# Designing a minibinder against a bacterial OmpA family protein

Target, a bacterial OmpA family protein: MRMLSLCFALVAATTAFAQDVASEPKFEVKDGKLVVTAPITFETGKATLTSESAVALAHVKAYLDDKTYITTLRVENHSDSMGSEAFSQKLSESRALAVAKALVARGVDCKRLIAAGFGSTKPATSNDTAENRAKNRRTEFANAALRGRPIGGMPVDGGGVVAGDVCAK

Starting binder: MSEETKKELKELLEVLDDDARMMIQIFVSSVKYLQEQGKYDEAIDYLKGYKEDMLEEAKKNGGEDEFLKLYEAMLKEIEEEKSQ

Predicted structure:
């Protein structure tokens, strides 16, 4: 009877420690979007990704590899208002597609990606200053389908313009 | 969302692992979005269409009863709003 009480105490302590360590989140999602700490950047006025984007692309790939129940991730690109609407829209579509294809090149299944351009239609803040315009020029990664069904009852494009087919050559 | 539905959601989420919690939160948010848009038939179809998938995830975590209470509370709220 004395040895039985000691064994239970040791098992409980070990279990509690393991649970505390295992509870730390590996990925953070806010408002349905993966939080990506490294930047996605482009050459000025172009859809060409810079090498600084590599860390963010690796982060997004790791997320999709871990969260297999997220069957579609939407790559969103947003412009500021400093060009014509048509230019901003076309640039945002091209940039979203470039990011999605860069993820495919890293081994992401193209069927798990949709690229959507929003132009300047959804600013995060005013376009009054260069600092605010920089905040509006952004790439976001939104969960779009869970186990093959659209999330939020929204179309998988999230209200953006689909930038071609990520799987197309 | 009613106070009852919020309570049932909180109780369910407390027993789930991180992946099940993420899936259940997506499920609830999706139904709530459709309901808030007044798309009641779509909200019911979404709720029913995901029921078995989300029930299976809750069962893996020992949350079957908590999930079924949440499911019935959500369905009741949507049906009541639809009938107004």
């Amino acid at each position: 009877m004395r040895m039985l009480s000691l064994c239970f105490a040791l098992v409980a302590a070990t279990t509690a420690f393991a649970q505390d360590v295992a509870s730390e989140p590996k990925f953070e999602v806010k408002d349905g979007k993966l939080v990506v700490t490294a930047p996605i950047t482009f050459e000025t006025g172009k859809a060409t990704l810079t090498s600084e984007s590599a860390v963010a692309l690796a982060h997004v790939k790791a997320y999709l590899d871990d969260k297999t129940y997220i069957t579609t991730l939407r790559v969103e690109n947003h412009s500021d208002s400093m060009g014509s609407e048509a230019f901003s829209q076309k640039l945002s579509e091209s940039r979203a597609l470039a990011v999605a294809k860069a993820l495919v090149a890293r081994g992401v299944d193209c069927k798990r990606l949709i690229a959507a351009g929003f132009g300047s239609t959804k600013p995060a803040t005013s376009n009054d200053t260069a600092e605010n315009r920089a905040k509006n020029r952004r790439t976001e990664f939104a969960n779009a389908a869970l186990r093959g069904r659209p999330i939020g009852g929204m179309p998988v494009d999230g209200g953006g313009v689909v930038a071609g087919d990520v799987c197309a050559k | 969302m009613s106070e009852e539905t919020k309570k049932e959601l909180k109780e369910l989420l407390e027993v789930l692992d991180d992946d099940a919690r993420m899936m259940i939160q997506i499920f609830v948010s999706s139904v709530k979005y459709l309901q808030e848009q007044g798309k009641y038939d779509e909200a019911i179809d979404y709720l029913k269409g995901y029921k078995e998938d989300m029930l299976e995830e809750a069962k893996k975590n020992g949350g079957e009863d908590e999930f079924l209470k949440l499911y019935e509370a959500m369905l009741k709220e949507i049906e009541e709003e639809k009938s107004q």

Every structure and effect below comes from a model that predicts and rates the interface, not from measurement.

## 1. M23L

What does M23L, in the binder's second helix, do to the starting design?

The mutant is predicted to bind far worse. Met23 rests against the target's Tyr69 and Leu146, but with leucine the model finds no reliable binding arrangement. The shorter, branched side chain may fit poorly, though there are no new contacts to confirm this.

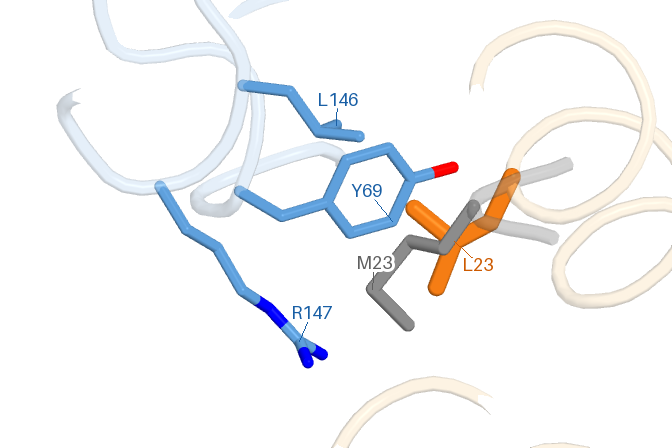
M23L near target Tyr69, Leu146 and Arg147, with the old side chain in gray, the new one in orange and target residues in blue. Throughout, dashed lines are the polar contacts of just the one model drawn; a bond that most other predictions lack is treated as absent in the text.

## 2. I26F

How does the starting design respond to I26F?

It becomes a poorer predicted binder. Ile26, in helix 2, lies against the target's Leu146 and Ile151. Phenylalanine keeps both partners and also reaches target Asn143, so lost contacts do not explain the result. The rigid ring may simply be too bulky here.

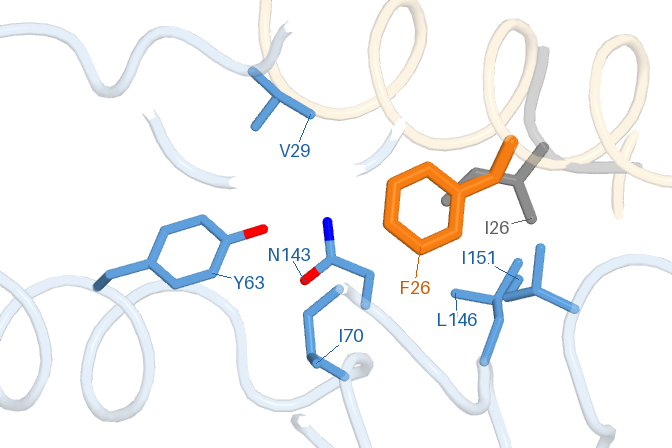
I26F among target residues including Asn143, Leu146 and Ile151.

## 3. M23S/S30N

What happens when helix 2 takes M23S/S30N?

The pair is predicted to be severely damaging. Originally, Met23 touches target Tyr69 and Leu146, while Ser30 hydrogen-bonds to the backbone of target Gly152. The mutant cannot be placed on the target with confidence, and neither mutation can be blamed alone.

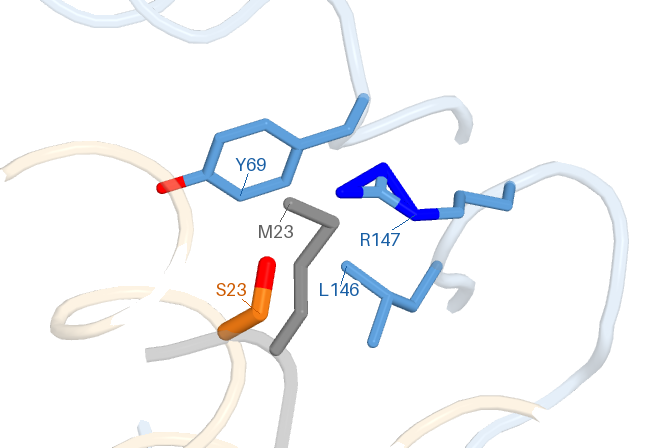
M23S beside target Tyr69, Leu146 and Arg147.

## 4. S30N/Y33L

How does S30N/Y33L compare with the starting design?

It is predicted to bind much worse. Asn30 loses serine's hydrogen bond to target Gly152 and only grazes target Asn143, Ile151 and Met154. Leu33 still meets Met154, as tyrosine did. The whole binder shifts, with its Ile26 trading target Ile151 for Asn143. A small residue at position 30 may help seat the helix, although this pair does not isolate that effect.

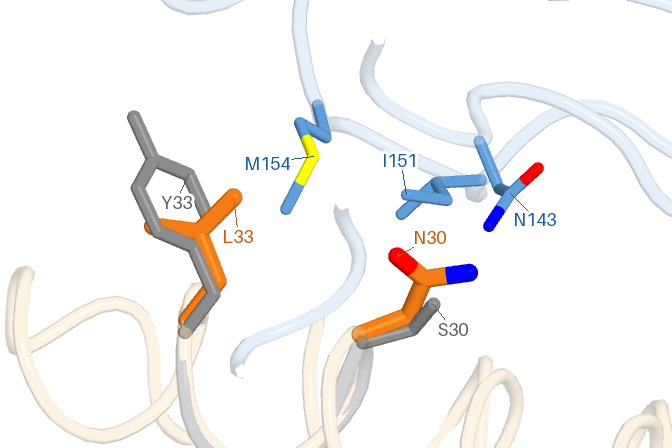
S30N/Y33L near target Asn143, Ile151 and Met154, with the old binder overlaid on the new pose.

## 5. M23Q/K51R

What is the effect of M23Q/K51R?

This design is predicted to bind better and becomes the running best. Where methionine touched target Tyr69 and Leu146, Gln23 stays against Tyr69 and hydrogen-bonds to target Arg147. Glutamine is similarly long and flexible, and its amide can accept a hydrogen bond from arginine. Position 51, in helix 3, has no lasting target contact before or after, so Gln23 is the likelier contributor, though it is not tested alone.

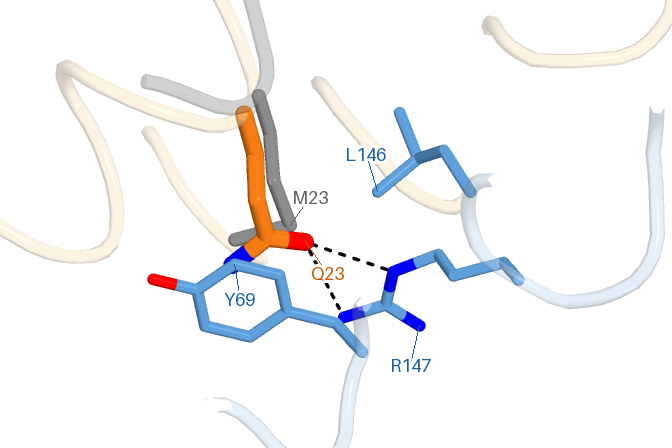
M23Q with target Tyr69, Leu146 and Arg147.

## 6. L34M/M54L

How does the running best fare with L34M/M54L added?

The pair is predicted to be advantageous, and both mutations are carried forward. Met34 sits against target Gly152 just as leucine did, while Leu54 gives up a faint contact with target Arg147. Elsewhere, binder Tyr46 gains a hydrogen bond to the backbone of target Pro150. The mutated residues' own contacts do not explain the gain, which may be indirect.

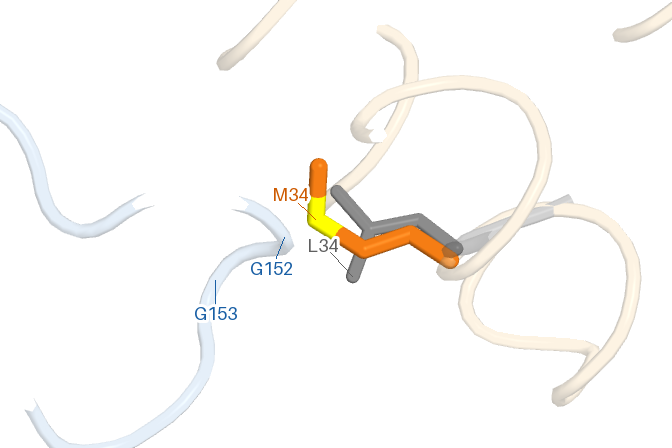
L34M beside target Gly152 and Gly153.

## 7. Q23V/D53W

What follows from Q23V/D53W?

The result is a far poorer predicted binder. In the running best, Gln23 touches target Tyr69 and Leu146 and hydrogen-bonds to Arg147, but valine keeps only Tyr69. Trp53 spreads across all three, whereas aspartate met only Arg147. Meanwhile, binder Asp19 loses its hydrogen bond to Tyr69, and binder Met22 and Ile26 part from target Ile70 and Leu146, respectively. The added bulk apparently cannot make up for a loosened helix 2.

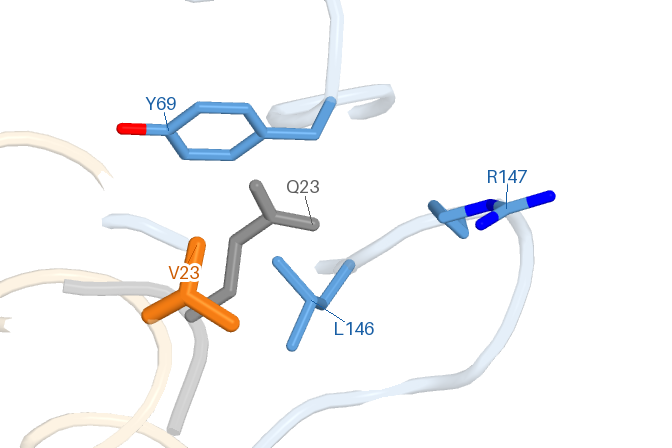
Q23V near target Tyr69, Leu146 and Arg147.

## 8. Y50L

What does Y50L do in helix 3?

It gives a better predicted binder, the new running best. Tyr50 lies against target Leu146 and Arg149 and hydrogen-bonds to the Leu146 backbone. Leu50 instead contacts target Arg147 and Arg149, whose hydrocarbon stems plausibly suit a compact nonpolar side chain.

Binder Tyr33 and Met34 also gain contacts with target Gly152 and Gly153, respectively, and binder Tyr46 exchanges its bond to target Pro150 for contact with Arg149. These changes seem to outweigh the losses, which include binder Met22's contacts with target Tyr63 and Lys67.

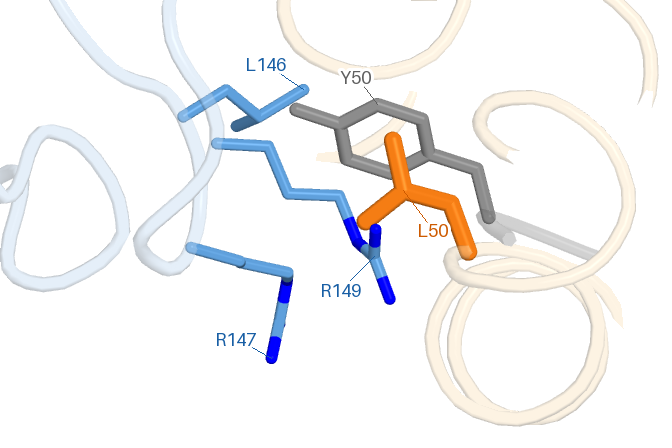
Y50L with target Leu146, Arg147 and Arg149.

## 9. L50Q

How does the same position respond to L50Q?

The mutation is predicted to be highly damaging, so leucine stays. Gln50 restores the hydrogen bond to the backbone of target Leu146 and still touches Arg149. However, it leaves target Arg147, which also loses its salt bridge with binder Asp53. Tyrosine and glutamine both make the backbone bond and both trail leucine, suggesting that nonpolar contact with the arginines matters more.

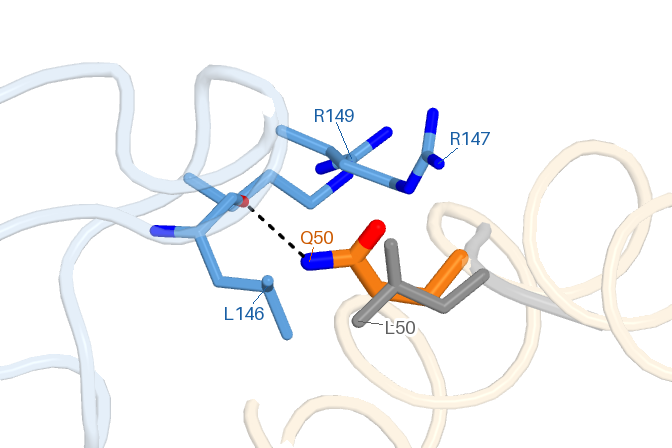
L50Q beside target Leu146, Arg147 and Arg149.

## 10. Q23E/L50D

What comes of introducing two acids with Q23E/L50D?

This design is predicted to bind far worse. Glu23 forms a salt bridge with target Arg147, and Asp50 forms one with target Arg149. Yet position 23 loses target Leu146, leucine's nonpolar contacts with both arginines disappear, and binder Asp19 separates from target Tyr69. Stripping water from charged groups is costly, and the new bridges may not repay that cost.

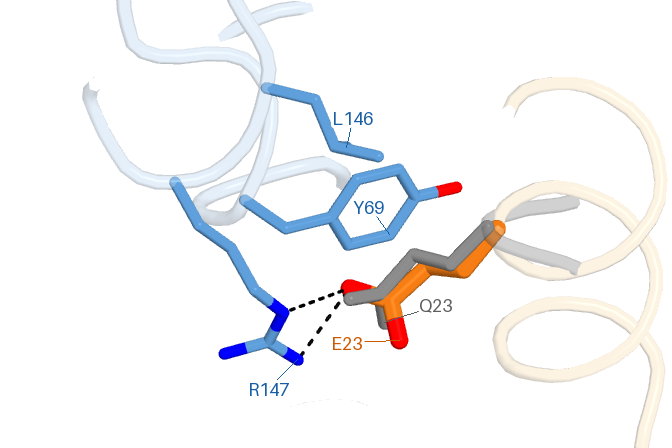
Q23E near target Tyr69, Leu146 and Arg147, with the old binder overlaid on the new pose.

## 11. D53R

What does the charge reversal D53R do?

It is predicted to be damaging. Asp53, in helix 3, lies against target Arg147 and forms a salt bridge with it. Arg53 keeps the contact but brings two positive charges together, probably turning attraction into repulsion.

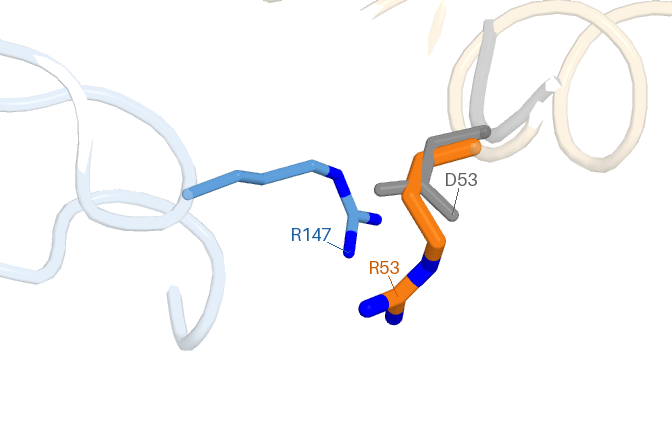
D53R next to target Arg147.

## 12. Y46W

How does Y46W compare with the running best?

It is predicted to be tolerated, with no clear gain, so Tyr46 remains. Tryptophan keeps tyrosine's contact with target Arg149 and adds a hydrogen bond to the backbone of target Pro150. Either aromatic ring seems able to give the arginine a broad face to rest on.

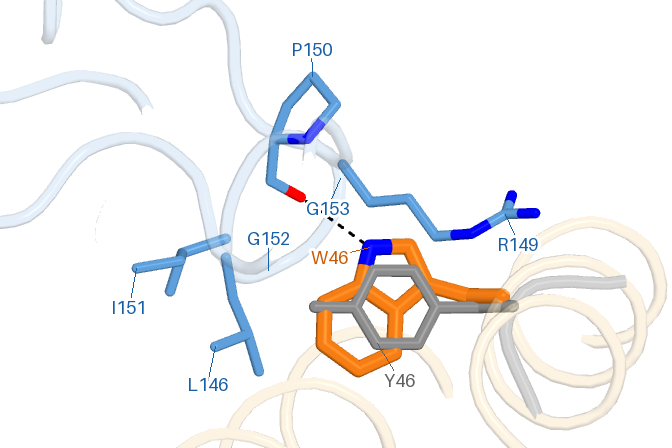
Y46W by the target loop containing Arg149, Pro150 and Ile151.

## 13. G49S

What happens when G49S adds a side chain to helix 3?

The design is predicted to bind about as well, and the running best is unchanged. Gly49 only brushes target Arg149, whereas serine rests against it and makes a hydrogen bond. Binder Asp53, however, loses its salt bridge to target Arg147, so gain and loss may cancel.

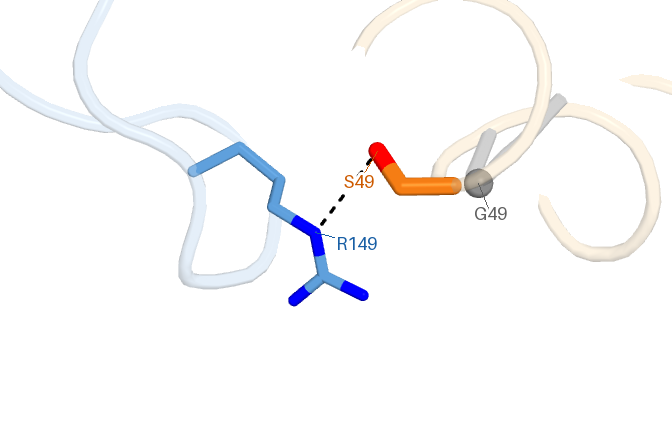
G49S next to target Arg149.

## 14. M22Q/K48E

Where does M22Q/K48E leave the design?

Predicted binding is essentially unchanged, and the pair is not carried forward. Met22 touches target Tyr69 and Ile70. Glutamine gives up Ile70 but stays against Tyr69, hydrogen-bonding to it and to target Tyr63, which looks like an even trade. Binder position 48 makes no persistent target contact in either form.

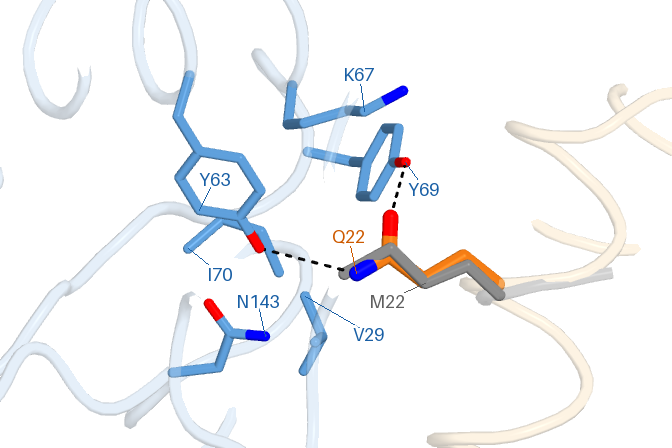
M22Q among target residues including Tyr63, Tyr69 and Ile70.

## 15. Y46V

What is the effect of Y46V?

It yields a much poorer predicted binder. Valine loses tyrosine's contact with target Arg149 and only skims Pro150 and Ile151 in the same loop. Binder Ile26 also leaves target Leu146 and Ile151, and binder Met22 leaves target Ile70. Since tryptophan is tolerated, position 46 appears to need a large, perhaps aromatic, side chain.

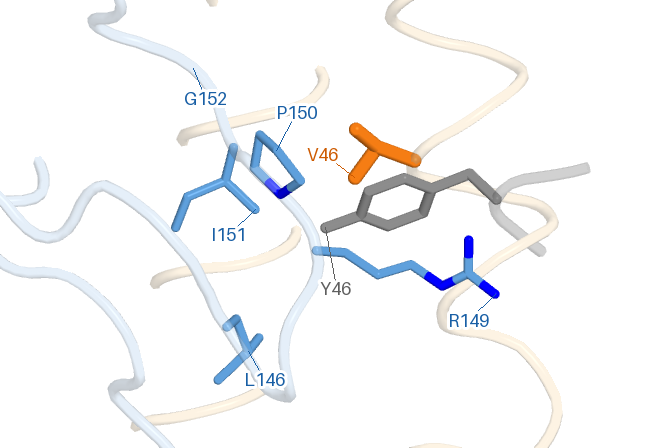
Y46V near target residues including Arg149, Pro150 and Ile151.

## What the target wants from a binder

The best overall is design 8, carrying M23Q/L34M/Y50L/K51R/M54L: MSEETKKELKELLEVLDDDARMQIQIFVSSVKYMQEQGKYDEAIDYLKGLREDLLEEAKKNGGEDEFLKLYEAMLKEIEEEKSQ

It is predicted to bind far better than the starting design, and its interface is modelled with confidence.

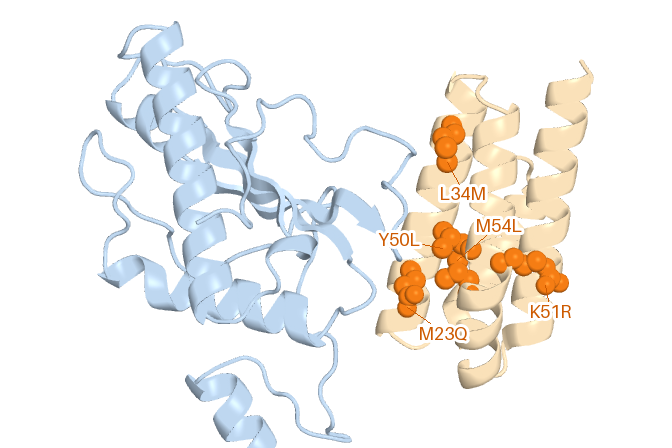
The final complex, with the target in pale blue, the binder in pale orange and side chains that differ from the start as orange spheres.

The predictions favor two helices covering the target's loops around Tyr69 and from Leu146 to Met154. On binder helix 2, Asp19 pairs with target Lys67 and hydrogen-bonds to Tyr69. Position 22 accepts methionine or glutamine, position 23 favors a long, flexible, neutral residue such as glutamine, and position 26 prefers isoleucine to phenylalanine. The binder's small Ser30, together with Tyr33 and Met34, meets the target's Gly152 to Met154 stretch.

On helix 3, the predictions favor a large aromatic residue at 46 against target Arg149, leucine at 50 against both arginines, and aspartate at 53, which joins binder Glu57 in pairing with target Arg147.

They disfavor leucine at 23, valine at 46, glutamine at 50 and arginine at 53. Serine, valine or glutamate at 23, Asn30, Leu33, Asp50 and Trp53 are also suspect, though they appear only in paired mutations. Above all, the predictions argue against buying a new hydrogen bond or salt bridge at the expense of close nonpolar contact with the target's arginines.